Biochemist: Which surface does this nanobody cover on its target, an orphan protein from Gammaproteobacteria?

The target sequence is MKIELKLLIIFCTCYALPSHAWWLVSTNTTAALTSANADVSDKAHNEWLTKRFSKQHQQLMPIVAVADMFFSCNQVRASDKVDYKLNYLITEMDKNILAEKLAACLAEDSMKSDVALNFGLFGCFHQQLAHLSKVEREQKMLLVKKSVSALSREERQKSFTQCVTQQSIHYLK

The starting nanobody is QLQLVESGGGLVQAGGSMRLSCAASRNILLFYVGWHRQAPGKQRELVAKISVVSPDYADSVKGRFTISRDNTKNTVYLQMNSLKVEDTAVYYCAAGLFYDSTPYWGQGTQVTVSS

The two are predicted to dock like this:
């Protein structure tokens, strides 16, 4: 957030207005983001894990991002004959080996390329849909790919960062 | 640009049910979507939200309200059951590609719960 915007917000009692708070905030509903049923316990548990393990979370994010990129790249380019599961890439594969596999799969494309960014987004959203049957997931992935193609690079970068942020919480111990 | 149009509001007796719809002008599969409500003299509050993955709810509506989406229709629903007089409000749909940026808002739909 820019300094000028922060100063303007500080001087106005409308600082709590919904432009940035619409998803996460009401002063009385901040505590209510934790629901009283089973879905609530999952959300509260994830928030507790993130707060307690913020350093671990930050260390996991690049590993998860590389795994997303390689998983999706290998599905398309078949650079490795093994059909790796994404959870295996994140939790079991040596991270130096994972990075080498991504580099080989990307070939002439760098990890900062537009191609690598798209692979990362597709890998991340593929896992977000893992609760669906294989057929339903693949059908939704076609819609995801179409939707991603309509985004600017900056929009895709931010979307990927937010997706990996949520995905990485799943792997905190 | 994204346009959101809410529908399905109206008058309902306490204990009744109602389903709100939020029709989007484009595909919102990747969007963060929320239902907010504003009762007279009160601040607008988030009551239900959904992303690509799992929904979440305010304590005041948990177990009574269900948010869902149909991506083939670019539509998000709010199923409201066991309605109470205090659920009376204008209900707004909000959607954005990023949860930390200003969303698009619909114009709202009135829900009135009579005893």
């Amino acid at each position: 957030m820019k300094i000028e915007l922060k100063l303007l917000i500080i001087f106005c009692t409308c600082y709590a207005l919904p432009s940035h708070a619409w998803w996460l905030v009401s002063t009385n509903t901040t505590a209510a983001l934790t629901s009283a049923n089973a879905d609530v316990s999952d959300k509260a548990h994830n928030e507790w894990l993130t707060k307690r393990f913020s350093k671990q979370h930050q260390q996991l994010m690049p590993i998860v991002a590389v795994a997303d990129m390689f998983f999706s790249c290998n599905q398309v380019r078949a650079s490795d004959k093994v059909d790796y599961k994404l959870n295996y890439l994140i939790t079991e594969m040596d991270k130096n080996i994972l990075a080498e596999k991504l580099a080989a799969c990307l070939a002439e494309d760098s990890m900062k390329s537009d191609v690598a960014l798209n692979f990362g987004l597709f890998g991340c959203f593929h896992q977000q849909l893992a609760h669906l049957s294989k057929v339903e997931r693949e059908q939704k992935m076609l819609l995801v790919k179409k939707s991603v193609s309509a985004l600017s690079r900056e929009e895709r970068q931010k979307s990927f960062t937010q997706c990996v942020t949520q995905q990485s919480i799943h792997y905190l111990k | 640009q994204l346009q959101l149009v809410e529908s399905g509001g109206g008058l309902v007796q306490a204990g009744g049910s109602m389903r709100l719809s939020c029709a989007a002008s484009r595909n919102i599969l990747l969007f963060y979507v929320g239902w907010h409500r504003q009762a007279p003299g009160k601040q607008r509050e988030l009551v239900a939200k959904i992303s690509v993955v799992s929904p979440d709810y305010a304590d005041s509506v948990k177990g009574r309200f269900t948010i869902s989406r149909d991506n083939t229709k670019n539509t998000v629903y709010l199923q409201m059951n066991s309605l109470k007089v205090e659920d009376t409000a204008v209900y707004y749909c909000a959607a954005g590609l990023f949860y930390d940026s200003t969303p698009y808002w619909g114009q709202g739909t009135q829900v009135t719960v009579s005893s």

Structural biologist: It covers a target loop bearing W22 and W23, a hydrophobic helical patch around F125, L143 and V144, and a polar stretch including E155, K158 and Q162. Numbering is sequential along each chain, not by an antibody scheme. All structures and effects here are computed, and none is measured. Each trial is compared with the reference, the best design so far.

Biochemist: Trial 1 makes the edits G96A and S101R in the nanobody's CDR3. What happens?

Structural biologist: They are predicted to impair binding severely. G96 grazes target W22, while S101 hydrogen-bonds to target W22 and K158. The variant has no reliable pose, so neither edit can be singled out.

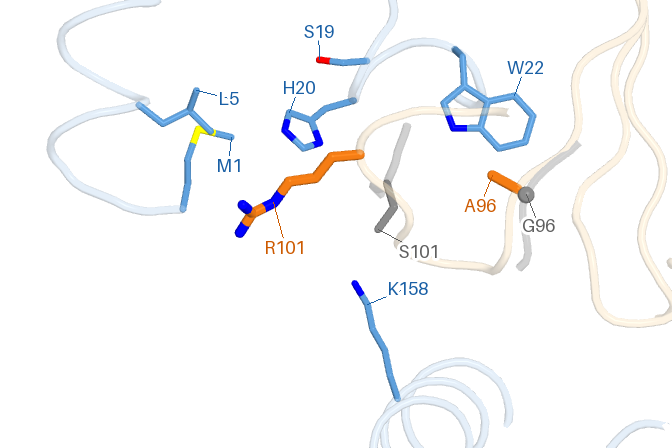
G96A and S101R overlaid on the reference pose near target W22 and K158, with old side chains gray, new ones orange and target residues blue. The close-ups each come from a single predicted structure, whose polar contacts are dashed; the description keeps to bonds found in a majority of the models.

Biochemist: What about L97N with F98R in trial 2?

Structural biologist: This pair is also predicted to impair binding greatly. L97 rests against target L151 and E155, and F98 against E155, K158, S159 and Q162. Losing hydrophobic cover may matter, but the new contacts are too uncertain to tell.

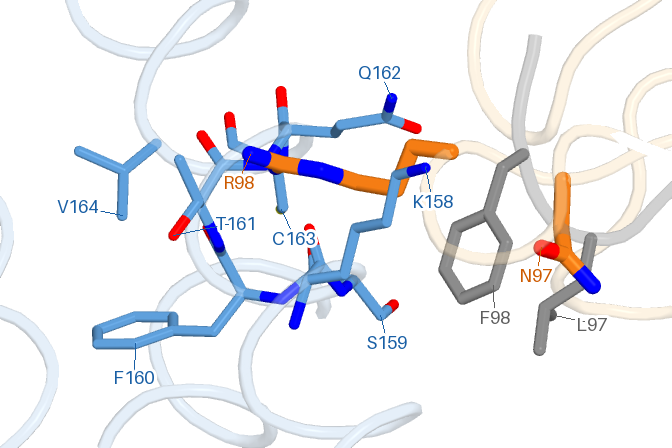
L97N and F98R overlaid on the reference pose near target K158, S159 and Q162.

Biochemist: And trial 3, T102F with P103L?

Structural biologist: Predicted binding is badly impaired. T102 only brushes target S19, whereas P103 sits against target W22. Bulkier residues might crowd that loop, though the variant cannot be placed with confidence.

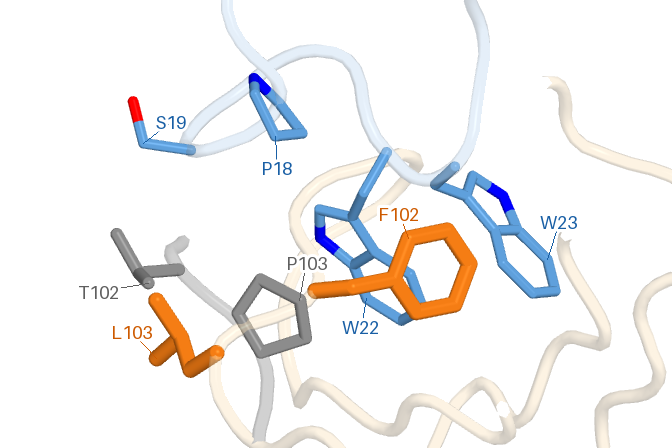
T102F and P103L overlaid on the reference pose near target S19 and W22.

Biochemist: Trial 4 combines S54D in CDR2 with A94H in CDR3.

Structural biologist: Together they are predicted to impair binding sharply. S54 has no lasting target contact, while A94 touches target W22. That makes histidine the likelier cause, but there is no dependable pose to check.

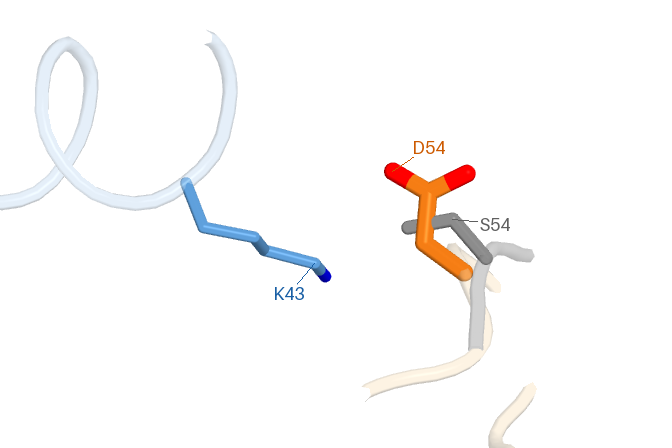
S54D overlaid on the reference pose near target K43.

Biochemist: What does L29F in CDR1 do in trial 5?

Structural biologist: It is predicted to improve binding greatly and joins the reference. Phenylalanine keeps leucine's contacts with target L143 and V144 and adds S147, probably because its broad ring covers more of the helix. Elsewhere, binder R26 gains a salt bridge to target E155, and binder D59 a hydrogen bond to the target N28 backbone. Binder D100 loses its links to target K158 and Q162.

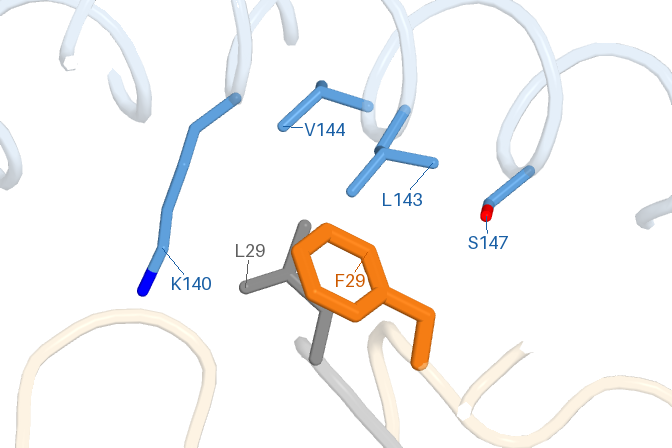
L29F beside target L143, V144 and S147.

Biochemist: Trial 6 pairs A94V with D100N.

Structural biologist: The pair is predicted to impair binding. Valine touches target W22 as alanine does. D100 skims target S19, whereas N100 makes a backbone hydrogen bond to it and meets target H20. Binder D59 loses its bond to target N28, but the edits' effects cannot be separated.

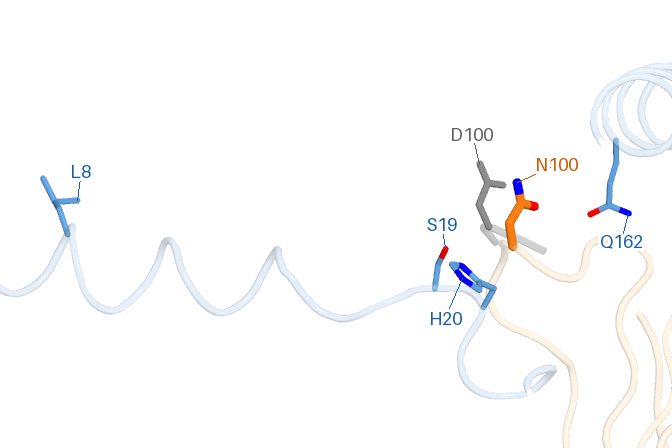
D100N beside target S19 and H20.

Biochemist: And A94L alone, in trial 7?

Structural biologist: It is predicted to impair binding heavily. Leucine still touches target W22, yet binder D59 again loses its bond to target N28. Every variant with a larger residue here fares worse, suggesting little spare room beside the tryptophan.

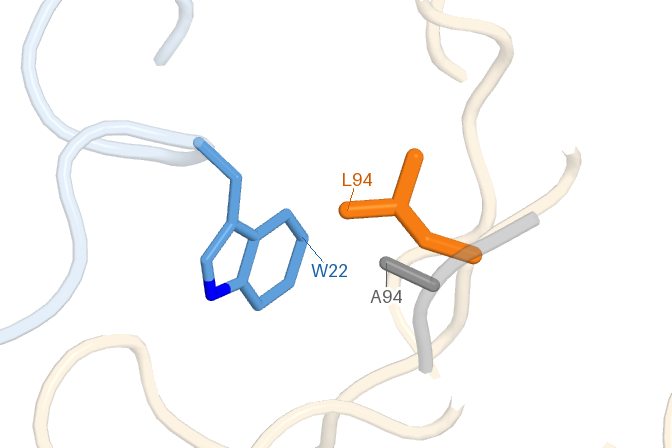
A94L beside target W22.

Biochemist: Trial 8 returns to CDR1 with L30F.

Structural biologist: Predicted binding is essentially unchanged, so leucine stays. Both residues contact target F125, V144, S147 and V148, and the ring adds L151. However, the pose shifts, and the binder's framework residues H36 and L46 lose their packing against target W22 and W23. Gains and losses may cancel.

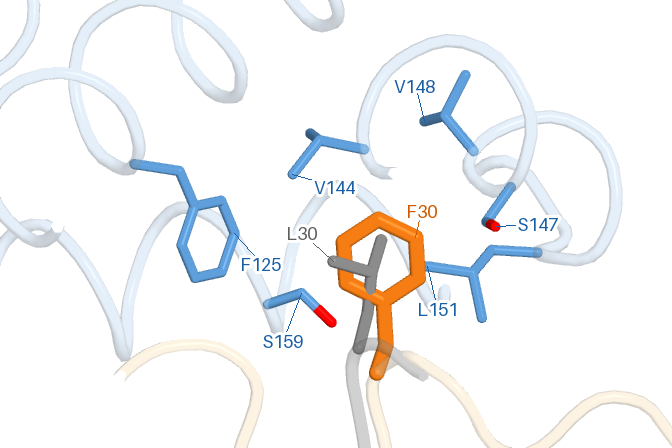
L30F beside target F125, V144 and L151.

Biochemist: How does Y32I, in the same loop, fare in trial 9?

Structural biologist: It is predicted to improve binding and is carried forward. Isoleucine touches target W22, W23 and Q162 just as tyrosine does, so the contacts don't explain the gain. A compact nonpolar side chain may simply fit better beside the tryptophans.

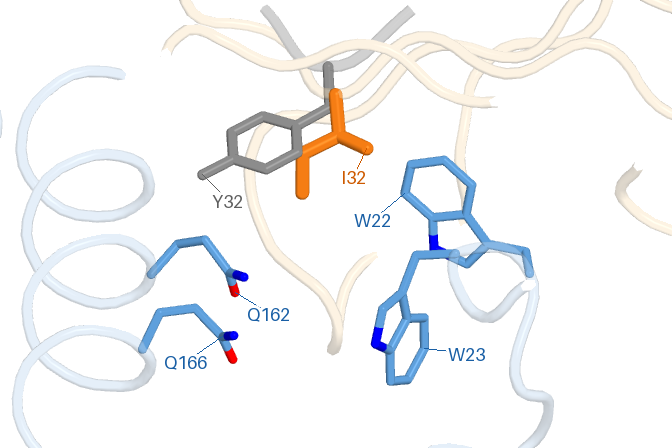
Y32I beside target W22, W23 and Q162.

Biochemist: Trial 10 makes Y57H in CDR2 and S101L in CDR3.

Structural biologist: These are predicted to impair binding strongly. Either residue at 57 only grazes target V25. S101 lightly touches target W22 and K158, while leucine lies against target P18. Both variants enlarging 101 do poorly, hinting at a preference for something small, though neither isolates it.

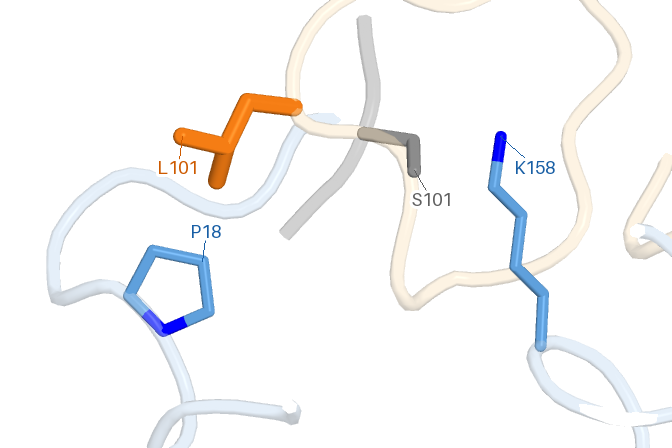
S101L beside target P18 and K158.

Biochemist: What about F29M in trial 11?

Structural biologist: Methionine is predicted to impair binding drastically. F29 lies across target L143, V144 and S147, and the variant has no trustworthy pose. Since leucine also trails phenylalanine, the flat ring seems to offer more than hydrophobicity alone.

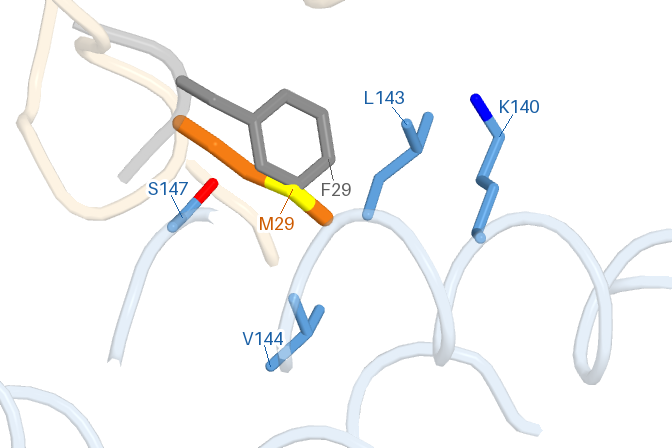
F29M beside target L143, V144 and S147.

Biochemist: And L30V in trial 12?

Structural biologist: Expected binding is greatly impaired. Valine keeps target F125, V144 and S147 but misses V148 and L151, and binder F29 loses target S147. This position apparently needs the reach that leucine and phenylalanine share.

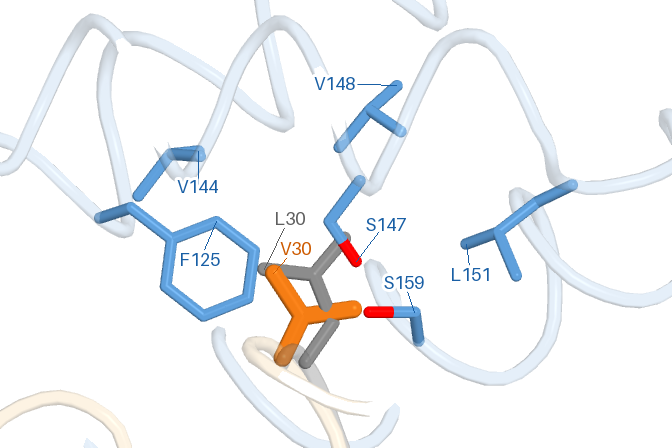
L30V beside target F125, V148 and L151.

Biochemist: Trial 13 combines L97H and P103S in CDR3.

Structural biologist: The combination is predicted to impair binding severely. In the reference, L97 meets target E155 and P103 meets target W22. Serine could loosen a loop that proline stiffens, but with two edits and no settled pose, that is conjecture.

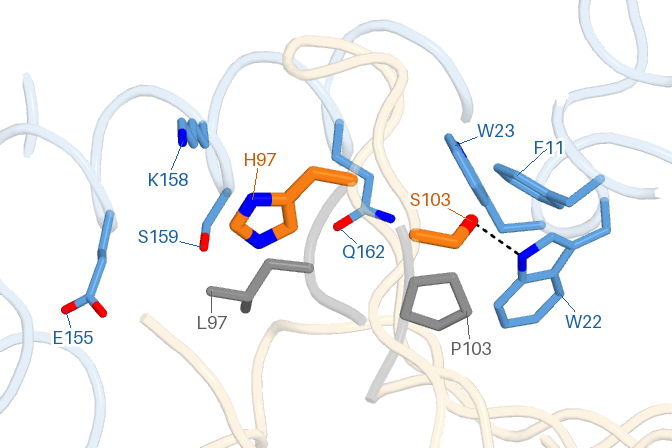
L97H and P103S beside target W22 and E155.

Biochemist: What does Y99F in CDR3 do in trial 14?

Structural biologist: Removing the hydroxyl is predicted to impair binding. Phenylalanine retains the contact with target W23 and the backbone hydrogen bond to Q162. It loses tyrosine's hydrogen bond to target R52 and its packing against P18, R52 and Q162, so the hydroxyl may help seat the ring.

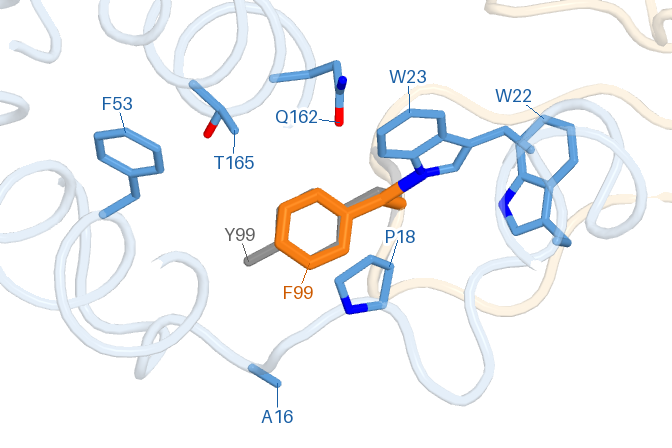
Y99F beside target P18, W23 and Q162.

Biochemist: Trial 15 puts V52Y into CDR2.

Structural biologist: That is predicted to impair binding by a wide margin. Valine nestles against target F125 and L129, with a backbone hydrogen bond to K140. Tyrosine keeps F125 but trades the others for Q128, and binder L30 loses target V144. The ring is probably too large for this spot.

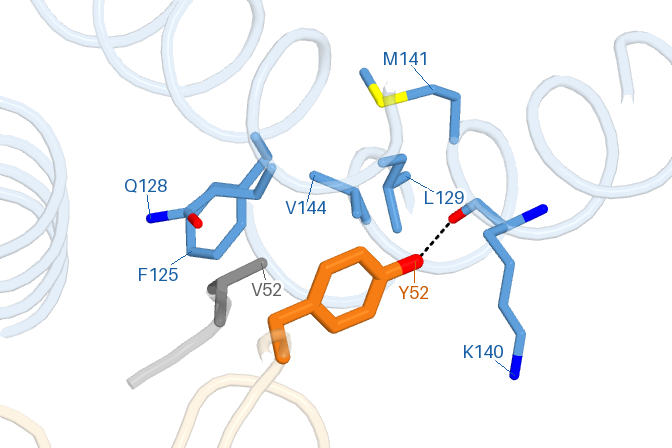
V52Y beside target F125, Q128, L129 and K140.

Biochemist: What about trial 16, N27F in CDR1 with F98D in CDR3?

Structural biologist: They are predicted to improve binding, and both enter the reference. F27 gives up asparagine's hydrogen bond to target S147 but spreads over L143, K146 and S147, plausibly extending the hydrophobic cover. F98 touches target K158, T161 and Q162, while aspartate keeps only Q162. Binder D100 also gains a salt bridge to target R52. Neither edit can take sole credit.

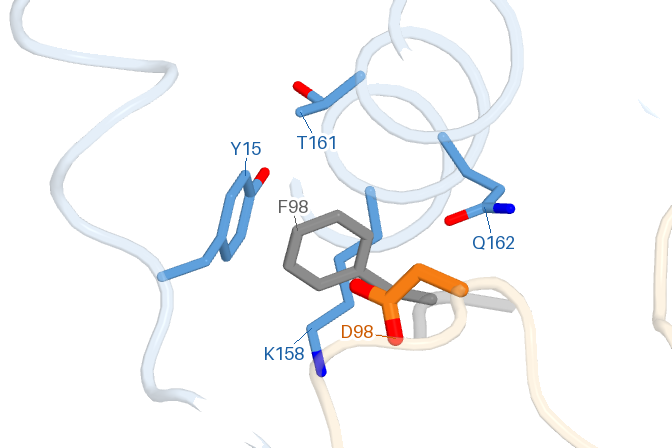
F98D beside target K158, T161 and Q162.

Biochemist: And D100Y in trial 17?

Structural biologist: It leaves predicted binding about the same, so aspartate stays. The salt bridge to target R52 gives way to ring packing against target P18, suggesting that this charge pair is replaceable.

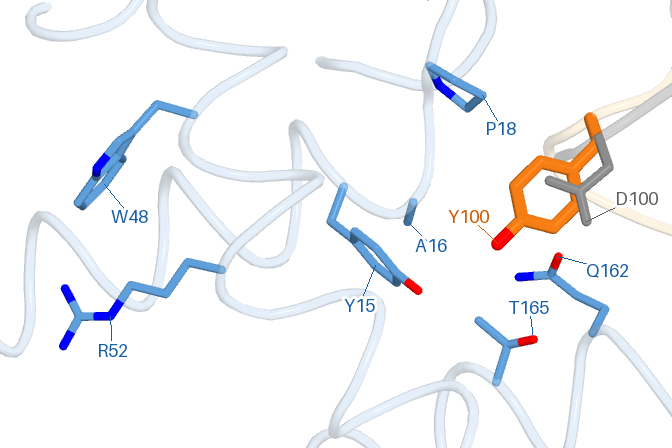
D100Y beside target P18 and R52.

Biochemist: Trial 18 pairs F27N with D56N in CDR2.

Structural biologist: No appreciable change in binding is predicted, and the reference stands. N27 drops target L143 and K146 but recovers its hydrogen bond to S147, while binder F29 and L30 regain contacts on that helix. D56 rests on target V25, which N56 only skims. The ring at 27 thus looks dispensable, although the second edit clouds the comparison.

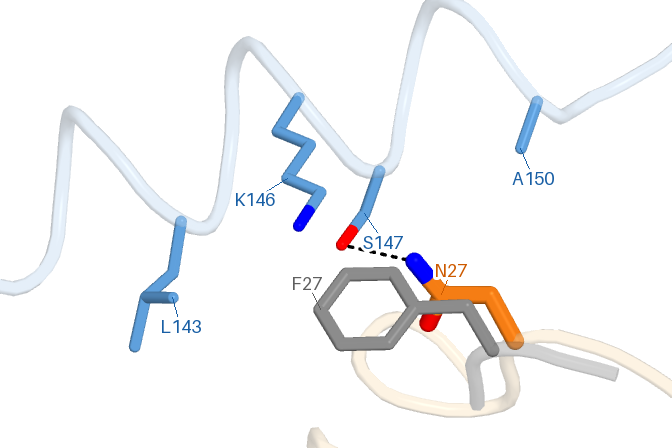
F27N beside target L143, K146 and S147.

Biochemist: Which design is best overall?

Structural biologist: The trial 16 design, carrying N27F, L29F, Y32I and F98D. It is predicted to bind far better than the start, with a confidently modelled interface.

Its sequence is QLQLVESGGGLVQAGGSMRLSCAASRFIFLFIVGWHRQAPGKQRELVAKISVVSPDYADSVKGRFTISRDNTKNTVYLQMNSLKVEDTAVYYCAAGLDYDSTPYWGQGTQVTVSS

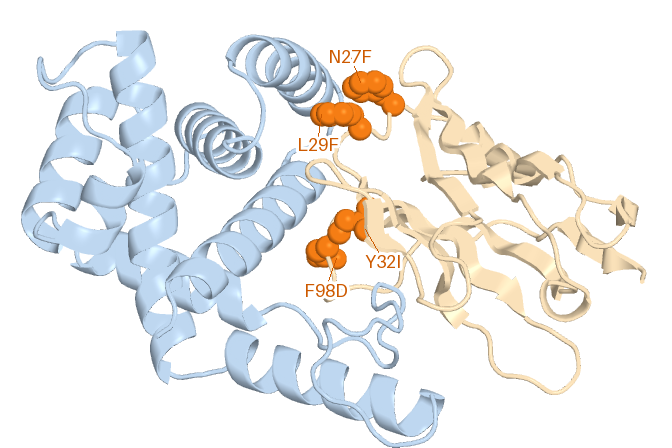
The final complex, with the target pale blue, the binder pale orange and the side chains from N27F, L29F, Y32I and F98D as orange spheres.

Biochemist: So what does this target want from a binder?

Structural biologist: On the target's hydrophobic helical patch, the predictions favor a phenylalanine ring at binder position 29, at least leucine's reach at 30, and a compact valine at 52.

Around target W22 and W23, they favor isoleucine over tyrosine at binder position 32, a small alanine at 94, and tyrosine with its hydroxyl at 99. Binder H36 and K49 hydrogen-bond to that loop's backbone but are never varied. Binder L97, S101 and P103 look worth keeping, though only paired edits test them.

Binder positions 27 and 100 appear to accept either polar or aromatic side chains, and 98 need not be aromatic. The predictions argue against adding bulk at 52 or 94, shortening 30, or removing the ring at 29 or the hydroxyl at 99.